User: An aspartate in a loop sits amid the site this antibody Fv addresses on a DUF433 domain-containing protein from Halobacteriales. How does the starting design meet it?

Target: MAQRTARIVTDEAVMGGEPRIEGHRISVRQVADWVEKGDLSAKTVADRYDLDIADVYRALTYYHEHPGEMAEVRRRRAEREARARKRAAVTPEDFENASSSEIDEPE

Starting design: VH: EVQLQQSGAELVKPGASVKLSCTASGFTLTYRAMHWVKQRPEQGLEWIGRILPRSGSTKYDPKFQGKATITADTSSNAAYLQLSSLTSEDTAVYFCARRDYDYTYWGQGTLVTVSS VL: DIVLTQSPASLAVSLGQRATISCRASESNSDDQLNETHWYQQKPGQPPKLLIYRNSNLASGIPTRFSGSGSRTDFTLTINPVEADDVATYYCQQSKGGLYAFGGGTKLEIK

Here is the predicted structure of the unmutated complex.
């Protein structure tokens, strides 16, 4: 019987193995960030990213049912970003990347 | 690898209908939105609408309501655009496109010519 | 309805110089159904090609001399430096509430 909703899947070659919506490069973490941190409705996320709304709710359900896995996902991502920032800090472009967020002079 | 193959050019009479196809290869259409875009000769791009193939959910630009009908057949891995009550204003190239989060694949386009 | 006004309609730029293309939306994209601006390049006889997605993200394989920026109702595509391969028509595209619209296009030529 054909499924009406996409599964939550992992693949080490896609988004570093993060849980994601089947058939998309949209992770459970991204959906959670958009809805719960970004204050977007599930309908808005579905419309914006061309998703069936059931897939948005499935991603949110997965997020809340797997807090340990999701915490590890966020920890690994933070570590990769810190390493990338450290490596970038040894090139001329590092100054520009760092200034894109919080290095501006006080005003 | 990922390809959207569109059906061949159409020469049709005013008042008729036409149904264009867009067949996906290299991926399963079921989980991906399919968009249709119109481009009249030497004119800009016009978004017609899109379908979510698994649910059949569609959205259209209001100016194409009643003109265009988008369908999909997941068993054939294809999406379709039907245009009704054709006039000379419908003479255009019609593209299908797969919209992803971070990229868009396009078909090669299908020319529809409406000629009396 | 989303109405996008692209300007200029045509632009002639010397090689190595900066080209700037503007896209203005009739409605703000700051509500809870946020618009995302995409930029496309189209050469004659070819389908469009994605350059910039979601306001400022560079699509895979696109040179860093292309960039997107902007906020609220005003968005910009910048090409710096312009190269001969950039002769094309450029379109902005926005979405709101799951509906999409294209700007009228900007033809870029080398003078």
């Amino acid at each position: 019987m054909a499924q009406r909703t996409a599964r939550i899947v992992t693949d080490e070659a896609v988004m570093g193995g993060e849980p994601r919506i089947e058939g998309h490069r949209i992770s459970v973490r991204q959906v959670a960030d958009w809805v719960e941190k970004g204050d977007l409705s599930a309908k808005t996320v579905a419309d914006r990213y061309d998703l069936d709304i059931a897939d948005v709710y499935r991603a949110l359900t997965y997020y809340h049912e797997h807090p340990g896995e999701m915490a590890e996902v966020r920890r690994r991502r933070a570590e990769r970003e810190a390493r990338a920032r450290k490596r970038a800090a040894v090139t001329p472009e590092d100054f520009e990347n760092a200034s894109s967020s919080e290095i501006d002079e006080p005003e | 690898e990922v390809q959207l193959q569109q059906s061949g050019a159409e020469l049709v009479k005013p008042g008729a209908s036409v149904k264009l196809s867009c067949t996906a290869s290299g991926f399963t259409l079921t989980y991906r939105a399919m968009h249709w875009v119109k481009q009249r000769p030497e004119q800009g791009l016009e978004w017609i609408g899109r379908i979510l193939p698994r649910s059949g959910s569609t959205k259209y630009d209001p100016k194409f309501q009643g003109k265009a009908t988008i369908t999909a057949d997941t068993s054939s891995n294809a999406a379709y655009l039907q245009l009704s009550s054709l006039t000379s204003e419908d003479t255009a190239v019609y593209f299908c496109a797969r919209r992803d989060y971070d990229y868009t694949y396009w078909g090669q386009g299908t020319l529809v010519t409406v000629s009396s | 309805d989303i109405v996008l006004t692209q300007s200029p309609a045509s632009l002639a730029v010397s090689l190595g110089q900066r080209a700037t293309i503007s896209c203005r939306a009739s409605e703000s994209n700051s509500d809870d159904q946020l618009n995302e601006t995409h930029w496309y390049q189209q050469k004659p006889g070819q389908p469009p090609k994605l350059l910039i997605y979601r306001n400022s993200n560079l699509a895979s394989g696109i040179p860093t001399r292309f960039s997107g920026s902007g906020s609220r109702t005003d968005f910009t595509l910048t090409i710096n430096p312009v190269e001969a391969d950039d002769v094309a028509t450029y379109y902005c595209q926005q979405s709101k509430g799951g509906l999409y619209a294209f700007g009228g296009g900007t033809k870029l030529e080398i003078k």

Reply: All structures and outcomes here are predictions, untested by experiment. Numbering is sequential along each chain, and residues without a VH or VL label belong to the target.

That aspartate, Asp50, forms a salt bridge with VH Arg50 and hydrogen bonds with VH His35 and VL Tyr100. Nearby, VH Arg54 pairs with Asp52 and Asp55, VH Tyr31 rests against Ala6, Glu22 and Gly23, and VL Glu36 meets the helical residues Arg48 and Tyr49.

User: What happens with VH p.Leu52Asn, VH p.Tyr103Ser and VL p.Gly97Lys together?

Reply: This mutant scores far below the start. VH Leu52 in CDR-H2 originally lies against Asp50 and Asp52, VL Gly97 grazes Asp47, and VH Tyr103 has no stable target contact. The mutant cannot be placed reliably on the target, and no single substitution can be blamed.

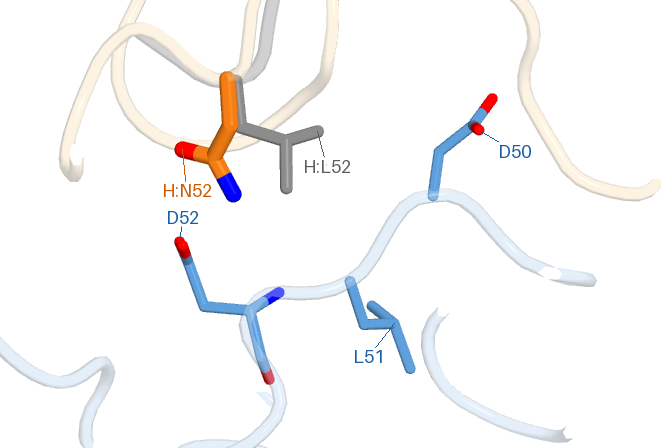
VH p.Leu52Asn overlaid on the earlier pose, with the old side chain gray, the new one orange, and target Asp50, Leu51 and Asp52 blue. Only one of the repeated predictions is pictured each time, with dashes for its possible hydrogen bonds; the text counts only contacts that most of the models share.

User: And VH p.Arg50Glu alone?

Reply: It also scores far below the start, with no dependable pose. The substitution replaces the positive partner of Asp50 with a negative one, so repulsion is a likely cause.

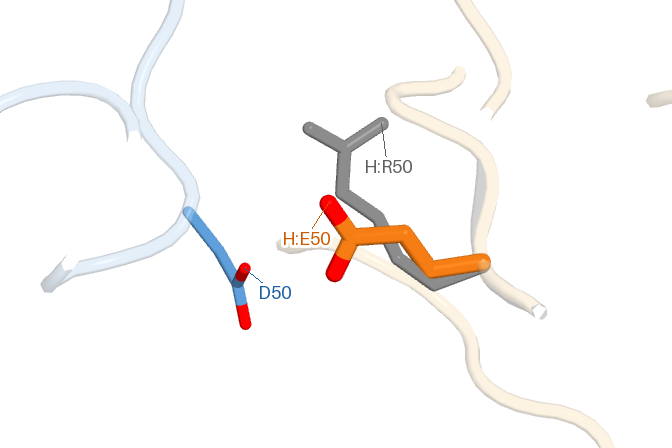
VH p.Arg50Glu overlaid on the earlier pose, with target Asp50.

User: How about VH p.Tyr101Ile?

Reply: That scores above the start and becomes the best design so far. The CDR-H3 tyrosine touches Ile26, Trp34 and Tyr49, while the smaller isoleucine keeps only Tyr49. VH Arg99 gains a salt bridge to Asp50 as VH Arg50 loses its own, and VH Asp102 loses one to Arg25. A compact hydrophobic side chain may let the loop settle more favorably.

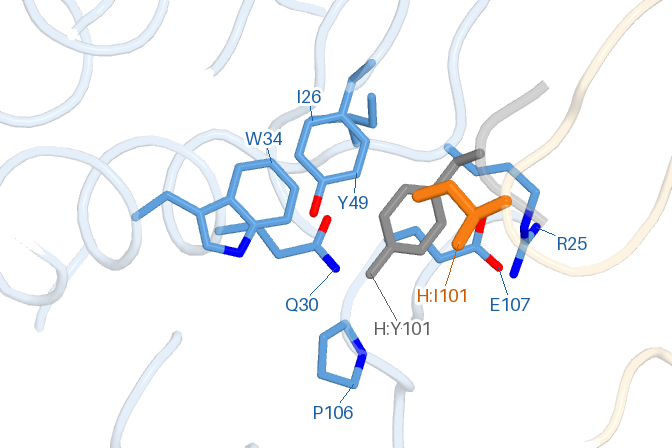
VH p.Tyr101Ile among target residues including Ile26, Trp34 and Tyr49.

User: What does adding VH p.Thr30Ile do?

Reply: The mutant scores about level with the best design so far, so threonine stays. Neither side chain at this CDR-H1 position steadily contacts the target, though neighboring VH Tyr31 loses touch with Ala6.

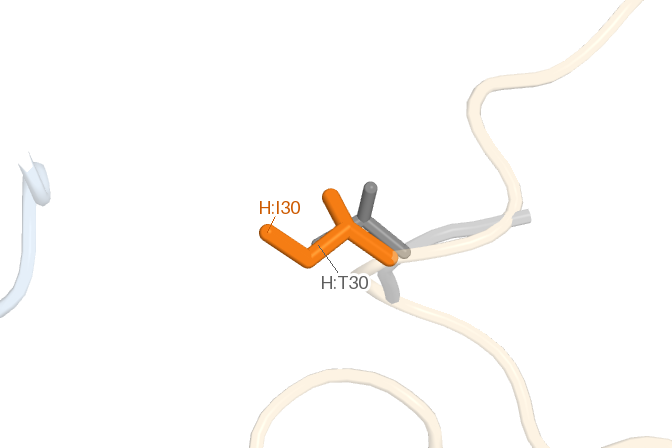
VH p.Thr30Ile, with no target residue near enough to draw.

User: And VH p.Ala33Gly?

Reply: It scores above the best design so far and is carried forward. The CDR-H1 alanine presses against Asp50, whereas glycine only brushes it. VH His35 now nestles against Asp50, and VL Leu34 against Thr44. Removing the methyl group plausibly gives the aspartate room to seat better.

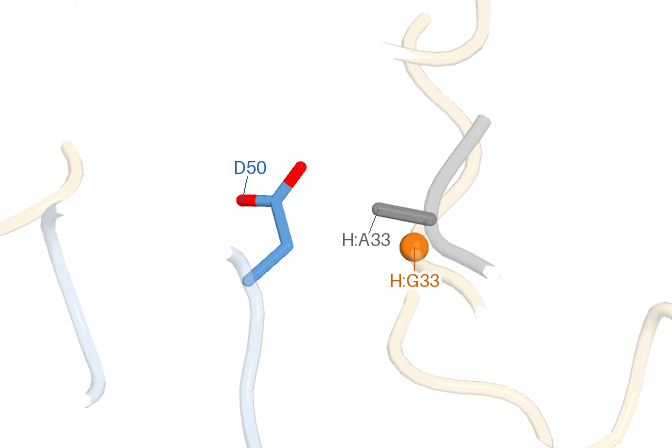
VH p.Ala33Gly beside target Asp50.

User: How does VL p.Glu36Ile fare?

Reply: It scores far below the best design so far. By now this CDR-L1 glutamate forms a salt bridge with Arg48. Isoleucine cannot balance that positive charge, which may be why no reliable pose emerges.

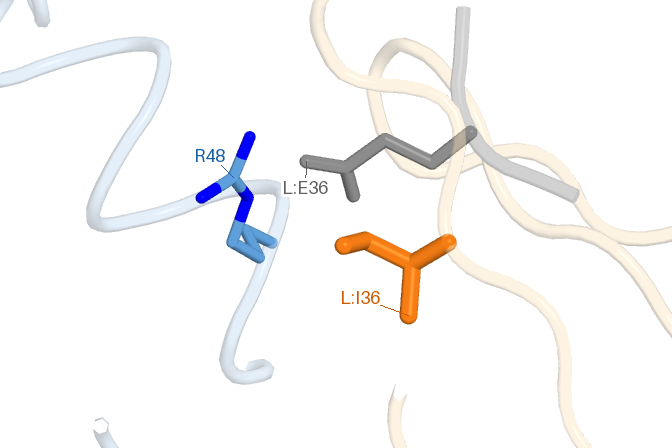
VL p.Glu36Ile beside target Arg48.

User: What about VL p.Gly98Lys?

Reply: This mutant scores far below the best design so far too. The CDR-L3 glycine lightly touches Asp47. Lysine could in principle pair with that acid, but the loop may lack room or need glycine's flexibility. The mutant's placement is too uncertain to tell.

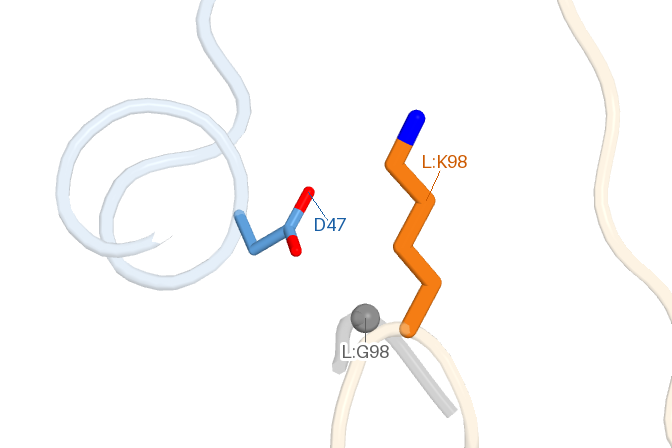
VL p.Gly98Lys beside target Asp47.

User: And VL p.Arg54Tyr, VL p.Gly97Ala and VL p.Gly98Asn combined?

Reply: Together they score far below the best design so far. Beforehand, VL Arg54 in CDR-L2 leans on Arg48 despite their like charges, both glycines skim Asp47, and VL Gly97 also skims Lys43. The mutant has no trustworthy pose. Losing the glycines could outweigh any relief of repulsion, but the effects cannot be separated.

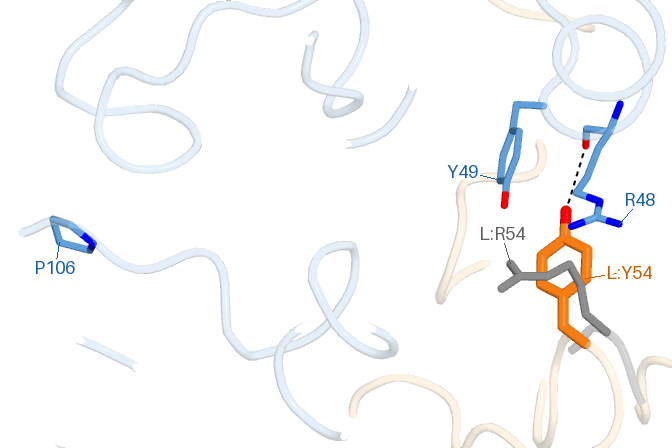
VL p.Arg54Tyr with target Arg48, Tyr49 and Pro106.

User: What does VH p.Arg50Glu do in the present background?

Reply: Again it scores far below the best design so far and cannot be placed with confidence. The arginine now hardly reaches Asp50, so a lost salt bridge is an incomplete explanation. Putting a negative charge near Asp50 fits both results.

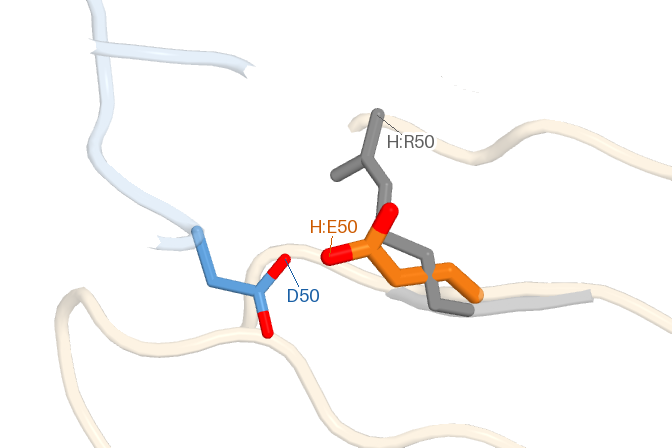
VH p.Arg50Glu superimposed on the earlier design's pose, with target Asp50.

User: How about VH p.Thr28Asp, VH p.Leu52Phe and VL p.Ser95Asn?

Reply: This combination scores above the best design so far, and all three are kept. VH Phe52 spreads its ring across Asp50, Leu51 and Asp52, adding Leu51 to what leucine covers. VL Asn95 in CDR-L3 hydrogen bonds to the Asp47 backbone, where the shorter serine has no lasting contact. VH position 28 engages nothing steadily either way.

The pose shifts, so VH Arg99 and VL Gly97 also gain hydrogen bonds to Asp47, while VH Lys59 loses its salt bridge there. Broader packing and backbone recognition may both help, but no substitution earns the credit alone.

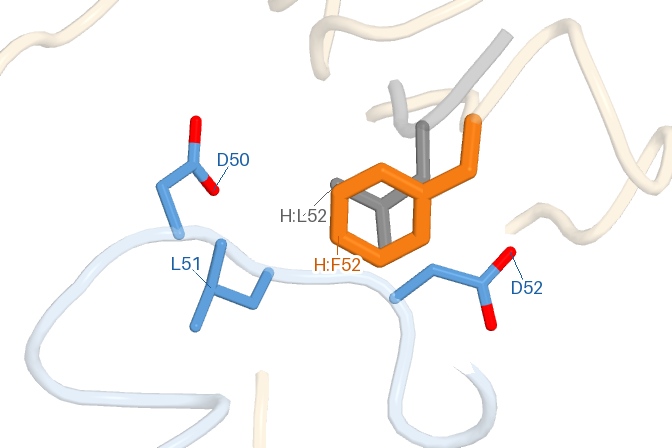
VH p.Leu52Phe with target Asp50, Leu51 and Asp52.

User: What follows from VH p.Gly33Ser, VH p.Ser55Asn and VL p.Leu34Ile?

Reply: The mutant scores far below the best design so far. VH Ser33 adds a hydrogen bond to Asp50 and VH Asn55 preserves the one to Asp52, but VL Ile34 loses leucine's contact with Thr44. The pose moves, breaking the bonds from VH Arg99 to the Asp47 and Arg48 backbone and from VL Gly97 to Asp47, and bringing VH Arg54 near the like-charged Arg58. The added bond apparently cannot compensate.

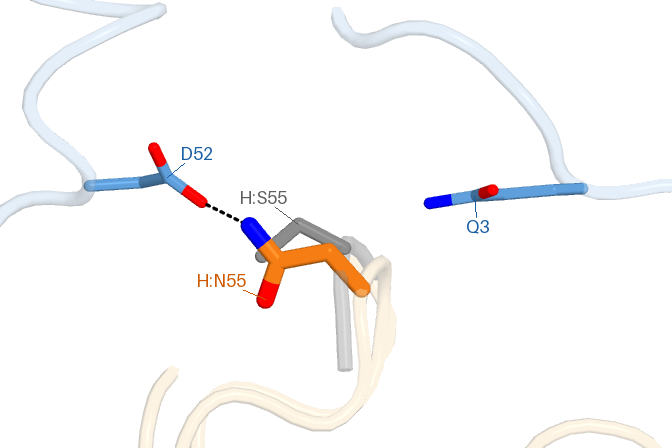
VH p.Ser55Asn with target Gln3 and Asp52.

User: And VH p.Gly56Asn, VL p.Leu34Ser and VL p.Asn95Lys?

Reply: These score below the best design so far. VL Lys95 keeps the bond to the Asp47 backbone, VL Ser34 gives up Thr44, and VH position 56 has no steady contact before or after. In the shifted pose VL Asp32 bonds to Thr44, but VH Arg54 loses Asp55 and approaches Arg7, while VH Arg99 and VL Gly97 each lose a backbone hydrogen bond. Those losses probably outweigh the gains.

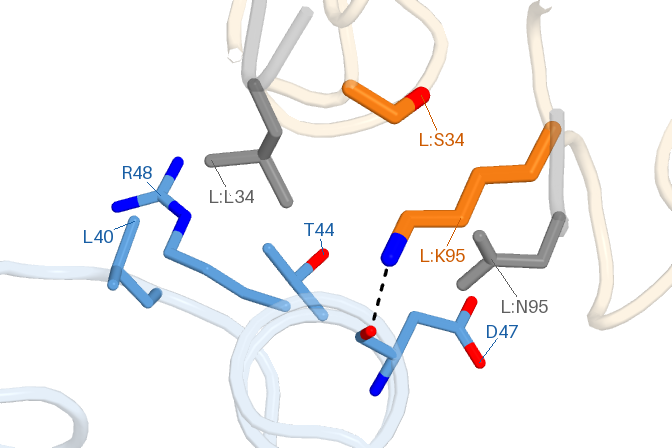
VL p.Asn95Lys and VL p.Leu34Ser with target Leu40, Thr44, Asp47 and Arg48.

User: What about VH p.Arg99Tyr, VH p.Ile101Tyr and VL p.Leu34Ile?

Reply: Against the best design so far, this mutant scores below. VH Tyr99 only grazes Asp50 and lacks arginine's bonds to the Asp47 and Arg48 backbone. VH Tyr101 retains Tyr49 and Pro106, adding contact with Glu105 and a bond to the Pro106 backbone. The pose shifts, VL Ile34 loses Thr44, and VL Tyr100 releases Asp50. Extra contact with the target's tail seems a poor trade for the center of the site.

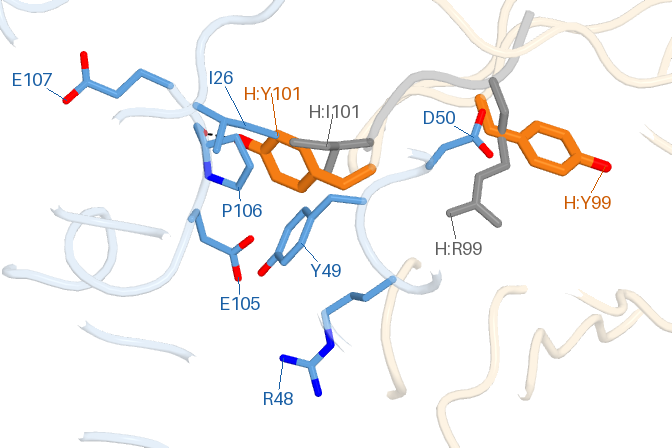
VH p.Ile101Tyr and VH p.Arg99Tyr with target residues including Arg48, Tyr49, Asp50, Glu105 and Pro106.

User: How does VH p.Pro53Leu do?

Reply: It scores below the best design so far. Neither residue steadily touches the target, so contacts do not explain this. Proline may hold CDR-H2 in shape between VH Phe52 and VH Arg54.

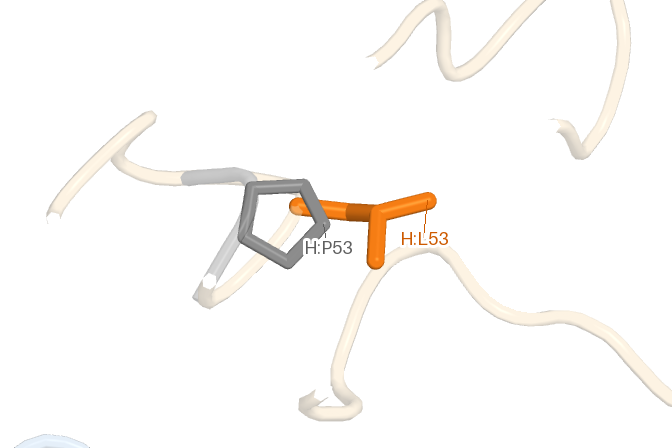
VH p.Pro53Leu, with no target residue close enough to show.

User: And VL p.Asn95Asp?

Reply: Aspartate scores below the asparagine of the best design so far. The hydrogen bond to the Asp47 backbone gives way to faint contact with Asp47 and Arg48. VL Gly97 also loses its bond to Asp47, and VH Tyr31 its bond to Glu22. The likely reason is that an amide can donate a hydrogen bond to a backbone carbonyl, while a carboxylate cannot.

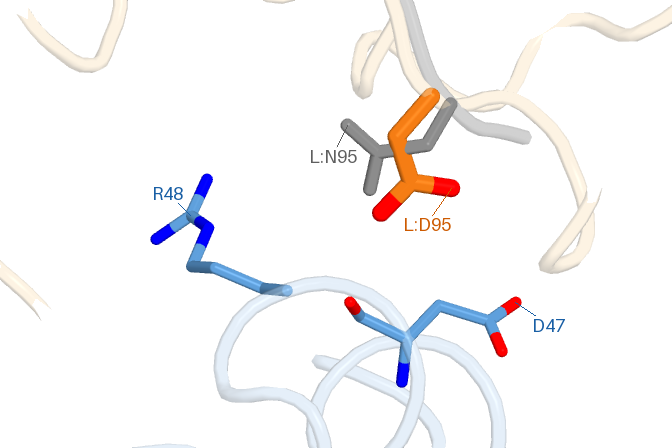
VL p.Asn95Asp with target Asp47 and Arg48.

User: Which design is best overall, and what does this target want?

Reply: The best carries VH p.Thr28Asp, VH p.Ala33Gly, VH p.Leu52Phe, VH p.Tyr101Ile and VL p.Ser95Asn. It scores far above the start, with moderate confidence in its predicted interface.

Final design: VH: EVQLQQSGAELVKPGASVKLSCTASGFDLTYRGMHWVKQRPEQGLEWIGRIFPRSGSTKYDPKFQGKATITADTSSNAAYLQLSSLTSEDTAVYFCARRDIDYTYWGQGTLVTVSS VL: DIVLTQSPASLAVSLGQRATISCRASESNSDDQLNETHWYQQKPGQPPKLLIYRNSNLASGIPTRFSGSGSRTDFTLTINPVEADDVATYYCQQNKGGLYAFGGGTKLEIK

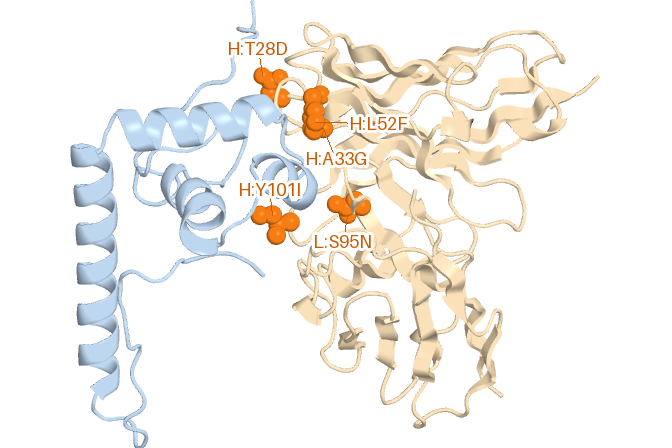
The final complex, with the target pale blue, the binder pale orange and side chains that differ from the start as orange spheres.

The predictions favor hydrogen bond donors along the target's stretch from Asp47 to Asp55: VH His35 and VL Tyr100 for Asp50, VH Ser55 for Asp52, and VH Arg99 and VL Asn95 for the helix backbone. They favor opposite charges too, with VH Arg54 facing Asp52 and Asp55, and VL Glu36 facing Arg48. Glycine suits VH position 33, and compact isoleucine suits VH position 101. VH Tyr31, VH Phe52 and VL Leu34 supply packing, though their separate contributions are untested.

They disfavor acids at VH position 50 or VL position 95, a hydrophobic replacement for VL Glu36, leucine in place of VH Pro53, and probably larger residues at VL Gly97 and VL Gly98, with direct evidence only for the latter. New contacts appear worthwhile only when the hydrogen bonds around Asp47 and Asp50 survive.